# Recognizing an arginine-rich helical surface with an antibody Fv

An arginine-rich surface poses a mixed chemical problem. Each guanidinium group can pair with a carboxylate or donate hydrogen bonds, while the methylene chain beneath it offers nonpolar contact, and any polar group buried in the process must give up its water. The target here, a plasmid stabilization system protein from Pseudomonadota, presented such a surface, largely helical and interspersed with hydrophobic side chains. All structures and binding effects described here were computed, not measured.

Target sequence: MAKIGFSPKSRQDLLDIGDYIAKDNRANARRFVAKLMEQCQRIGNAPMGYVSRDDLAQGLRMAALERYVIFFRVIDNTVRIERVLHGARNLPAILERDGEDSAD

Starting Fv: VH: EVQLQQSGPGLVKPSQTLSLTCAISGDSINKLLLEWNWIRQSPSRGLEWLGRTYLRLKFFNDYAVSVKSRITINPDTSKNQFSLQLNSVTPEDTAVYYCARENLGGDDDDDDAGIDVWGQGTMVTVSS VL: QAVVTQPASVSGSPGQSITISCTGTSSDVGRLNFVSWYQQHPGKAPKLIIYEVSKRASGISYRFSGSKSGNTASLTISGLQAEDEANYYCSSDDNEMSFGGGTKVTVL

The predicted pose of the binder on its target:
């Protein structure tokens, strides 16, 4: 079972998701963020069983929970959660910007 | 078997701080799908939720509006415990105080969701 | 703080069914969300019996069932038995967790 880590951007993504849902319902926000993080932990059970998204970024894999997508990489025996994003967003543009930020 | 063991004084003078501790055995304060609550009960008001602490990326606290200015709940991961502090108490704070585990259920569970494990209760009297 | 209301007492004869209501006070503040039901016998801590409106907790008799319609949740106890005599609390979790005032069930 692989160790799970969260990138700085994925940590902010989870906070932003919680804040967004909490505008309407704080109980739903708590529960949904817990479900997202539980799904992230579940990735560690079989990370290579998730779909590759090399088309978006080299080494990137994807999992989903409802309308949210969890992007991660496997580095040695560690899963690094890179982003947690609503599926309706412009994911290619966001991930492209992430690659440019890292290169700089 | 999960058990919650409460400790703390049962008599507190007005204007002082009520302080209780809940020790967790058979489970971990660090689990994502578990949240740790303080609830009190008095004959006049029945059950009253005071607040919770829970881990996501760090520990977060939620407090009932009625006590938010006076309450602090602290997790202690090294001791597998969480505490309650209620400042500036009055006789209206006289109650039986419970710590309680809330299970959120998760995606893959037959586990119950809700407050499924309760401490033994601590009668706290606020009196001169 | 969300407020939910319950009747103060309900009574029934052995073998009958009773229903306890739990009503939110408004759509903004007293909205019912993630409804649970707790049973409490004198001198004991509350015990979870129903969660998420209608799901029975582990080990709870099939005689207990829950439902919700609009802004009112209901706990039904069928085949009423002497041991069912207790206080029953509903809870709702929206912006804060809130408990109803409790309902004393008397078995006649």
């Amino acid at each position: 079972m692989a160790k799970i880590g969260f990138s700085p951007k994925s940590r902010q993504d989870l906070l932003d998701i919680g804040d967004y849902i909490a505008k309407d319902n704080r109980a739903n926000a708590r529960r949904f963020v817990a479900k997202l993080m539980e799904q992230c932990q579940r990735i560690g059970n079989a990370p290579m069983g998730y779909v590759s998204r090399d088309d978006l970024a080299q080494g990137l894999r994807m999992a989903a929970l409802e309308r949210y997508v969890i992007f991660f990489r496997v580095i040695d025996n560690t899963v690094r959660i890179e982003r947690v994003l609503h599926g309706a967003r412009n994911l290619p543009a966001i991930l492209e910007r992430d690659g440019e930020d890292s290169a700089d | 078997e999960v058990q919650l063991q409460q400790s703390g004084p049962g008599l507190v003078k007005p204007s002082q701080t009520l302080s209780l501790t809940c020790a967790i055995s058979g489970d971990s304060i660090n689990k994502l799908l578990l949240e740790w609550n303080w609830i009190r009960q008095s004959p006049s008001r029945g059950l009253e939720w005071l607040g919770r602490t829970y881990l996501r990326l760090k520990f977060f606290n939620d407090y009932a509006v009625s006590v938010k200015s006076r309450i602090t709940i602290n997790p202690d991961t090294s001791k597998n415990q969480f505490s309650l502090q209620l400042n500036s108490v009055t006789p209206e704070d006289t109650a039986v105080y419970y710590c309680a585990r809330e299970n959120l259920g998760g995606d893959d569970d037959d586990d119950d969701a809700g407050i499924d494990v309760w401490g033994q209760g601590t009668m706290v009297t606020v009196s001169s | 703080q969300a407020v939910v209301t319950q009747p103060a007492s309900v009574s029934g004869s052995p073998g009958q069914s009773i229903t306890i209501s739990c009503t939110g006070t408004s759509s903004d503040v007293g909205r019912l969300n993630f409804v649970s039901w707790y049973q409490q016998h004198p001198g004991k801590a509350p015990k979870l019996i129903i969660y998420e409106v209608s799901k029975r907790a582990s080990g709870i008799s099939y005689r207990f069932s829950g439902s919700k319609s609009g802004n009112t949740a209901s706990l039904t106890i069928s085949g009423l038995q002497a041991e069912d005599e207790a206080n029953y609390y509903c809870s709702s979790d929206d912006n804060e967790m809130s408990f109803g005032g409790g309902t004393k069930v008397t078995v006649l």

Numbering is sequential along each chain. Antibody residues are labelled VH or VL, and residues with no chain label belong to the target.

In the starting model, VH Glu35, VH Glu102 and VL Asp93 formed salt bridges around target Arg30 and Arg31, while CDR-H2 reached toward a patch that included target Phe6, Leu14 and Met37. Each mutant was made from, and compared with, the best design up to that point, called the parent sequence.

## VH Asp108Gly

Per the model, VH Asp108Gly probably left affinity about the same. Neither the aspartate nor the glycine kept a steady contact with the target, so this CDR-H3 carboxylate apparently added little to recognition. The parent sequence was kept.

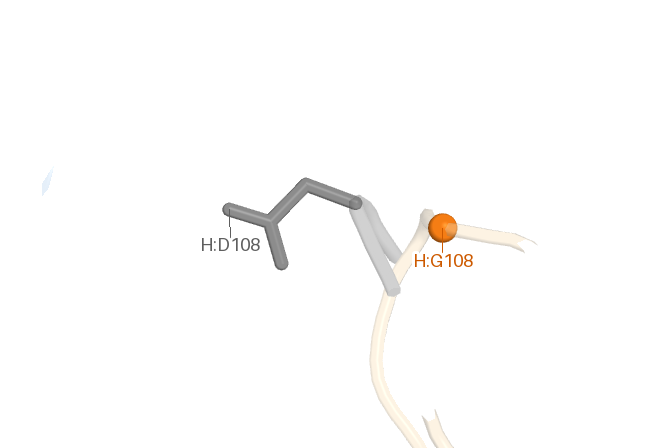
VH Asp108Gly, with the old binder laid onto the new pose and no target residue near enough to draw; close-ups show old side chains in gray, new ones in orange and target residues in blue. Here and below, any dashes link polar atoms that lie close in one sampled model; the text counts only contacts that most of the models share.

## VH Leu33Ile + VL Phe34Tyr

Tighter binding was computed for VH Leu33Ile + VL Phe34Tyr, which became the parent sequence. The CDR-L1 phenylalanine had rested against target Ala27, Asn28 and Arg31; tyrosine stayed against the latter pair and hydrogen-bonded to Asn28. VH Ile33 only grazed Glu38, where leucine had contacted Ala34 and Glu38, but neighbouring VH Leu32 now reached Glu38. The added hydroxyl was a plausible source of the gain, although neither change was tested alone.

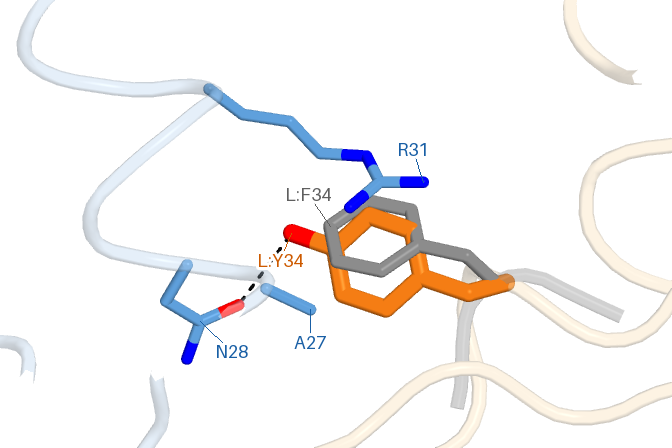
VL Phe34Tyr with target Ala27, Asn28 and Arg31.

## VH Arg52Tyr + VH Glu102Ser

The predicted consequence of VH Arg52Tyr + VH Glu102Ser for complex formation was a large loss. Tyrosine replaced a like-charge approach to target Arg30 with a hydrogen bond, but serine gave up the glutamate's salt bridges to Arg30 and Arg31. VH Tyr54 also lost contact with Arg30, and VH Arg56 with Met37. Either the missing charge or crowding by the new ring could have been responsible. The mutant was discarded.

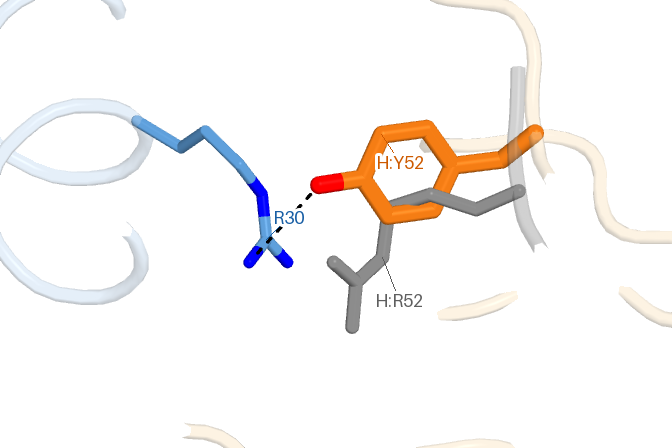
VH Arg52Tyr with target Arg30.

## VH Arg56Met + VL Tyr34Asp

According to the model, VH Arg56Met + VL Tyr34Asp probably lowered affinity sharply. The CDR-H2 arginine had hydrogen-bonded to the backbone of target Arg30 while lying along Val33, Ala34 and Met37. Methionine, which has no side-chain donor, met Leu15 and Val33 instead. VL Asp34 lost the ring's contacts and merely brushed Asn25. With polar anchors removed from both chains, the pose shifted, and neither change was kept.

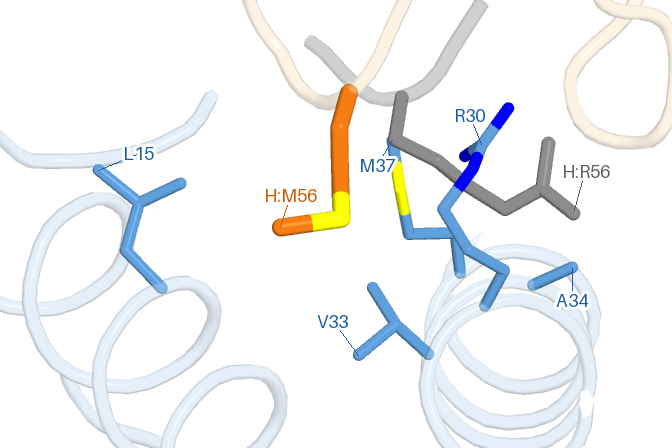
VH Arg56Met with target Leu15, Arg30, Val33, Ala34 and Met37.

## VH Arg56Leu

Much weaker binding was computed for VH Arg56Leu alone, and the complex could not be placed reliably. Leucine might seem suited to target Val33, Ala34 and Met37, but it is shorter than arginine and cannot donate a side-chain hydrogen bond to the Arg30 backbone. The site appeared to need both reach and a polar tip, and arginine was retained.

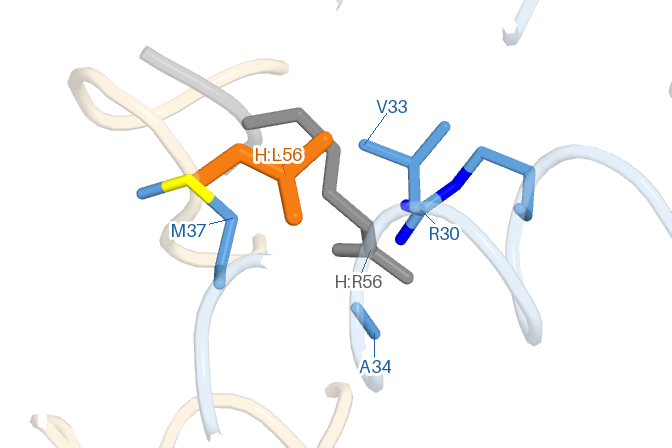
VH Arg56Leu with target Arg30, Val33, Ala34 and Met37.

## VH Leu57Ser + VL Asp93Pro

For VH Leu57Ser + VL Asp93Pro, the predicted effect was a large loss, with no dependable binding geometry. The leucine had nestled among target Phe6, Arg11, Leu14 and Met37, and the CDR-L3 aspartate had paired with Arg30 and Arg31. Serine offers little nonpolar surface, while proline has no charge and constrains the backbone. Their separate costs were unresolved, and both were dropped.

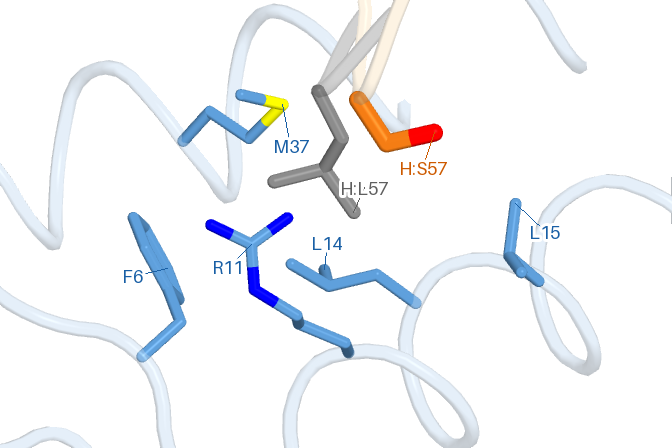
VH Leu57Ser, laid onto the parent's pose, with target Phe6, Arg11, Leu14, Leu15 and Met37.

## VH Leu57Ile + VH Glu102Gln

Per the model, VH Leu57Ile + VH Glu102Gln probably raised affinity, and this mutant became the parent sequence. Isoleucine kept target Phe6 and Arg11 and exchanged Leu14 and Met37 for Leu15. Glutamine only skimmed Arg30 and Arg31, and VL Asp93 and VL Asp94 lost contact with Ala27. The glutamate's salt bridges were thus dispensable in this setting, perhaps because other carboxylates still served those arginines.

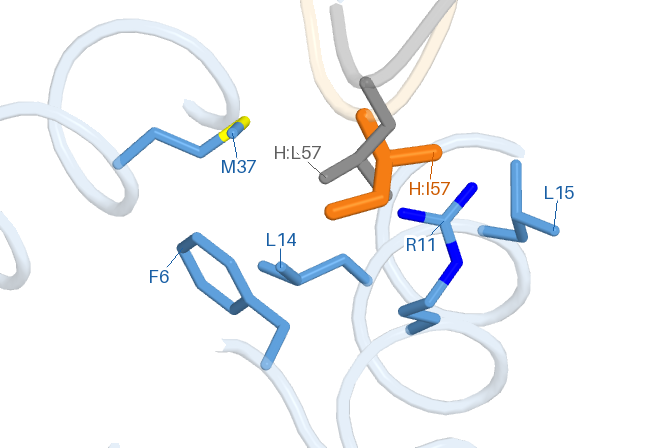
VH Leu57Ile with target Phe6, Arg11, Leu14, Leu15 and Met37.

## VH Leu32Ile + VH Arg52Val

Essentially unaltered binding was computed for VH Leu32Ile + VH Arg52Val. In CDR-H1, isoleucine touched target Ala34 and Met37, where leucine had covered Met37, Glu38 and Gln41. Valine withdrew from Arg30, removing both a contact and a like-charge approach, and VL Arg31 gained a salt bridge to Asp24. These effects may have cancelled. The parent sequence stood.

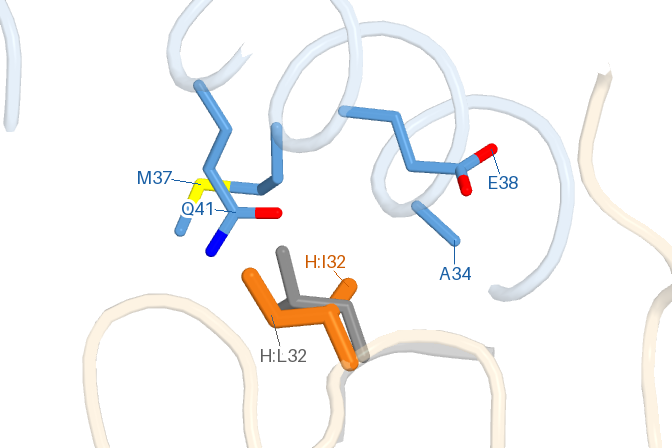
VH Leu32Ile with target Ala34, Met37, Glu38 and Gln41.

## VH Arg56Ile + VH Leu104Tyr

The modelled consequence of VH Arg56Ile + VH Leu104Tyr was a large loss, and no trustworthy complex emerged. Isoleucine, like leucine before it, could not reproduce the arginine's bond to the target Arg30 backbone. That might have sufficed, so little could be learned about tyrosine in place of the leucine beside Arg31. Neither change was kept.

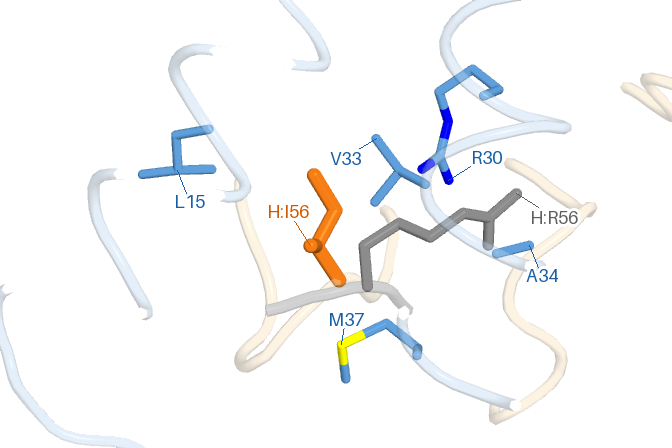
VH Arg56Ile with target Leu15, Arg30, Val33, Ala34 and Met37.

## VH Leu104Ser

The model indicated that VH Leu104Ser probably reduced affinity greatly. The CDR-H3 leucine had lain against target Arg31. Serine offered a hydrogen bond through its backbone instead, and the salt bridge from VL Asp93 to Arg31 disappeared. Leucine, which was retained, may therefore have supplied nonpolar contact while also holding the arginine in position for ion pairing.

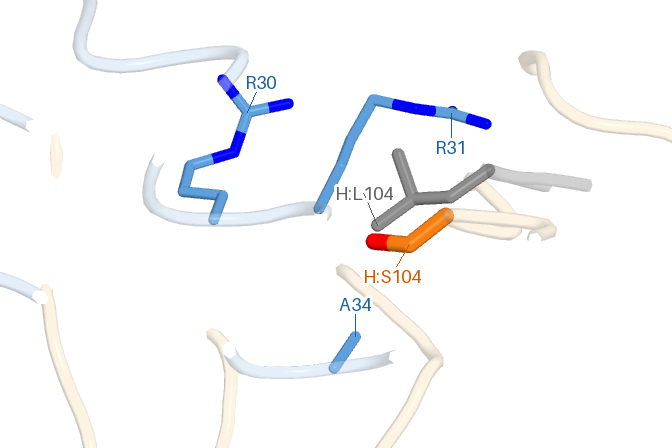
VH Leu104Ser with target Arg30, Arg31 and Ala34.

## VL Tyr34Ser

Far weaker binding was computed for VL Tyr34Ser, and it was discarded. Serine kept a hydroxyl but made no steady contact, forfeiting the ring's fit against target Ala27, Asn28 and Arg31 and the hydrogen bond to Asn28. New bonds from the CDR-H3 backbone to Arg31 did not compensate. A hydroxyl seemed useful here only on a side chain large enough to deliver it.

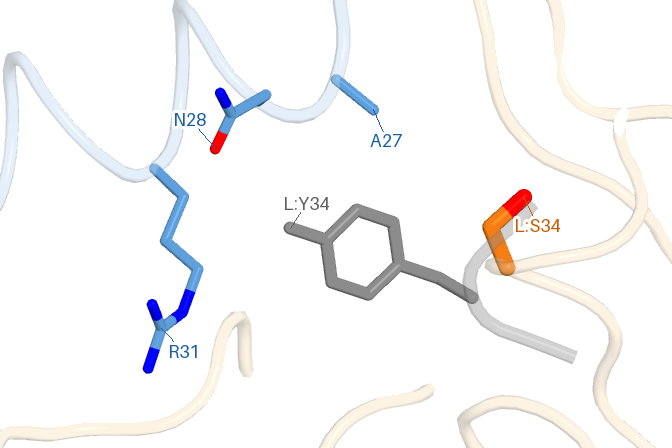
VL Tyr34Ser with target Ala27, Asn28 and Arg31.

## VL Tyr34Phe + VL Asp93Phe

VL Tyr34Phe + VL Asp93Phe brought a large predicted loss and left the binding geometry uncertain. The changes removed the hydroxyl that had bonded to target Asn28 and the carboxylate that had paired with Arg30 and Arg31. Since the starting Fv had docked with VL Phe34, suspicion fell mainly on the bulky replacement for aspartate, though it was not isolated. Both were dropped.

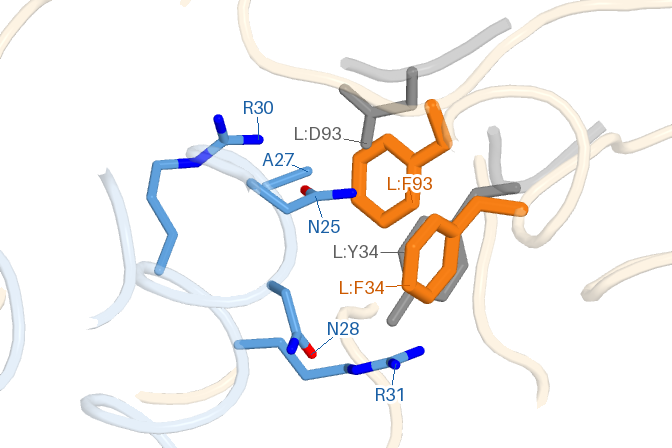
VL Tyr34Phe + VL Asp93Phe with target Asn25, Ala27, Asn28, Arg30 and Arg31.

## VH Ile57Gly

Per the model, VH Ile57Gly probably lowered affinity substantially. Isoleucine had engaged target Phe6, Arg11 and Leu15, whereas glycine scarcely reached Met37, and VH Phe60 also parted from Leu15. Removing the side chain presumably left the hydrophobic patch uncovered and may have loosened the loop. The parent sequence was kept.

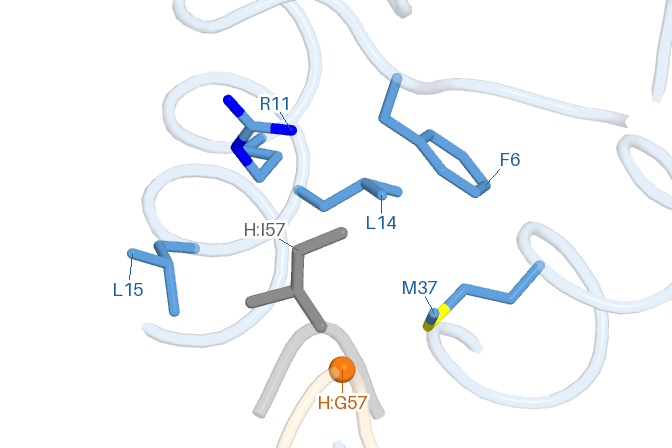
VH Ile57Gly with target Phe6, Arg11, Leu14, Leu15 and Met37.

## VH Ile57Leu

Weaker binding was computed for the reversion VH Ile57Leu, although the penalty was smaller than for glycine. Leucine touched target Arg11, Leu14 and Leu15 but missed Phe6, and VH Phe60 again lost Leu15. Because VH Gln102 remained, this mutant isolated a preference for isoleucine, which was retained. The residues are isomers, so the difference probably lay in branching and fit.

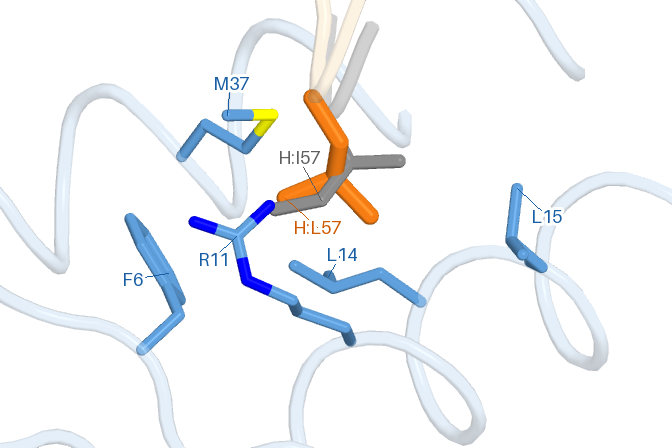
VH Ile57Leu with target Phe6, Arg11, Leu14, Leu15 and Met37.

## VH Arg56Lys + VH Gly106Asp

The predicted result of VH Arg56Lys + VH Gly106Asp was a large loss, without a well-defined complex. Lysine preserved the charge but not the planar guanidinium suited to bonding with the target Arg30 backbone. Aspartate introduced negative charge where glycine had grazed Glu38. Either could have disrupted recognition, and neither was kept.

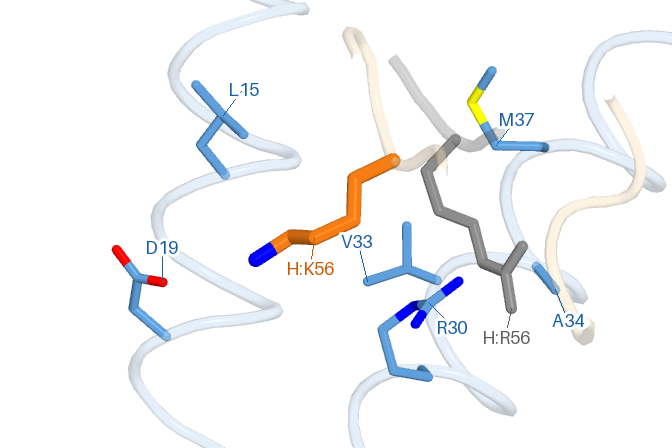
VH Arg56Lys with target Leu15, Asp19, Arg30, Val33, Ala34 and Met37.

## VH Tyr54Phe + VL Tyr34Arg

According to the model, VH Tyr54Phe + VL Tyr34Arg probably lowered affinity. VH Phe54 rested against target Arg30 just as tyrosine had. VL Arg34 kept Ala27 but lost the bond to Asn28 and brought positive charge close to target Arg31, whose salt bridge with VL Asp93 vanished. The contacts implicated the VL change more strongly, without proving it responsible. The mutant was discarded.

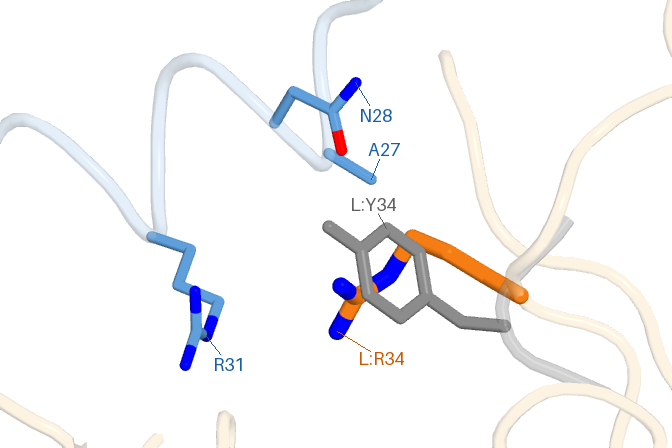
VL Tyr34Arg with target Ala27, Asn28 and Arg31.

## VH Leu104Ile + VL Tyr34Thr

Much weaker binding was computed for VH Leu104Ile + VL Tyr34Thr, so the parent sequence stood. Isoleucine preserved contact with target Arg31, but threonine lost Asn28 and Arg31 and only brushed Ala27. The salt bridge between VL Asp93 and Arg31 again broke. The result resembled that of VL Tyr34Ser, suggesting that loss of the ring could account for it.

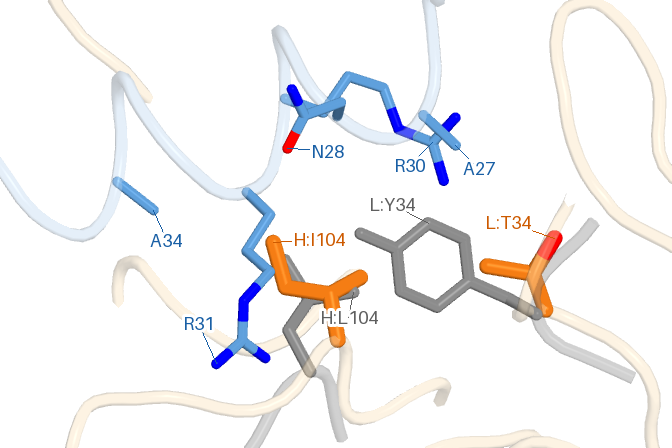
VH Leu104Ile + VL Tyr34Thr with target Ala27, Asn28, Arg30, Arg31 and Ala34.

## VH Leu32Tyr

The predicted consequence of VH Leu32Tyr was a gain, and the change was carried forward. Tyrosine preserved the leucine's contacts with target Met37, Glu38 and Gln41 and added a hydrogen bond to Gln41. A ring bearing a hydroxyl appeared well matched to this stretch of helix, where a nonpolar side chain lay beside polar ones.

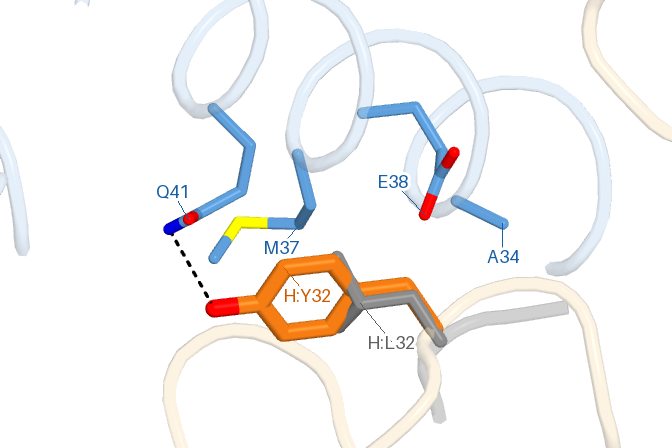
VH Leu32Tyr with target Ala34, Met37, Glu38 and Gln41.

## The resulting Fv and the demands of the site

The best design combined VH Leu32Tyr + VH Leu33Ile + VH Leu57Ile + VH Glu102Gln + VL Phe34Tyr. It was predicted to bind far better than the starting Fv, with a confidently modelled interface.

Final Fv: VH: EVQLQQSGPGLVKPSQTLSLTCAISGDSINKYILEWNWIRQSPSRGLEWLGRTYLRIKFFNDYAVSVKSRITINPDTSKNQFSLQLNSVTPEDTAVYYCARQNLGGDDDDDDAGIDVWGQGTMVTVSS VL: QAVVTQPASVSGSPGQSITISCTGTSSDVGRLNYVSWYQQHPGKAPKLIIYEVSKRASGISYRFSGSKSGNTASLTISGLQAEDEANYYCSSDDNEMSFGGGTKVTVL

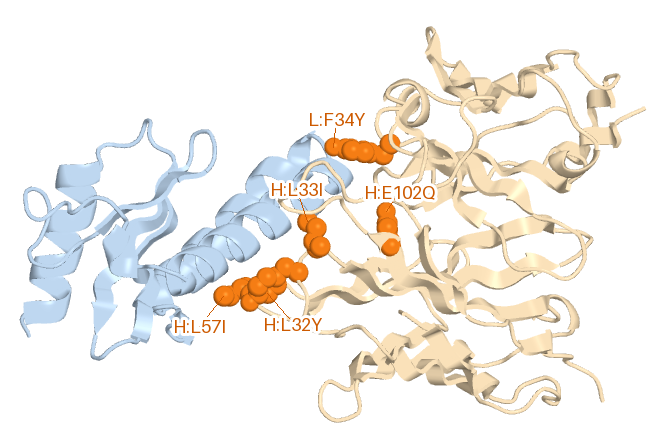
The whole final complex, with the target in pale blue, the Fv in pale orange and side chains that differ from the start as orange spheres.

The predictions favored surrounding target Arg30 and Arg31 with both charge and nonpolar surface. VH Glu35 and VL Asp93 supplied carboxylates, while VH Tyr54, VH Leu104 and VL Tyr34 lay against the arginines. VH Asp62 and VH Asp107 made outlying salt bridges to Arg26 and Arg42, although their worth was untested. Not every acid was needed, since VH Asp108 could be removed and VH position 102 accepted glutamine.

Elsewhere, the models favored arginine at VH position 56 to reach the target Arg30 backbone, isoleucine at VH position 57 to fit the patch around Phe6 and Leu15, and tyrosines at VH position 32 and VL position 34 to combine surface contact with hydrogen bonds to Gln41 and Asn28. They argued against replacing VH Arg56, shrinking VH Ile57, VH Leu104 or VL Tyr34, and, on evidence from paired changes only, removing the VL Asp93 carboxylate or placing positive charge beside target Arg31.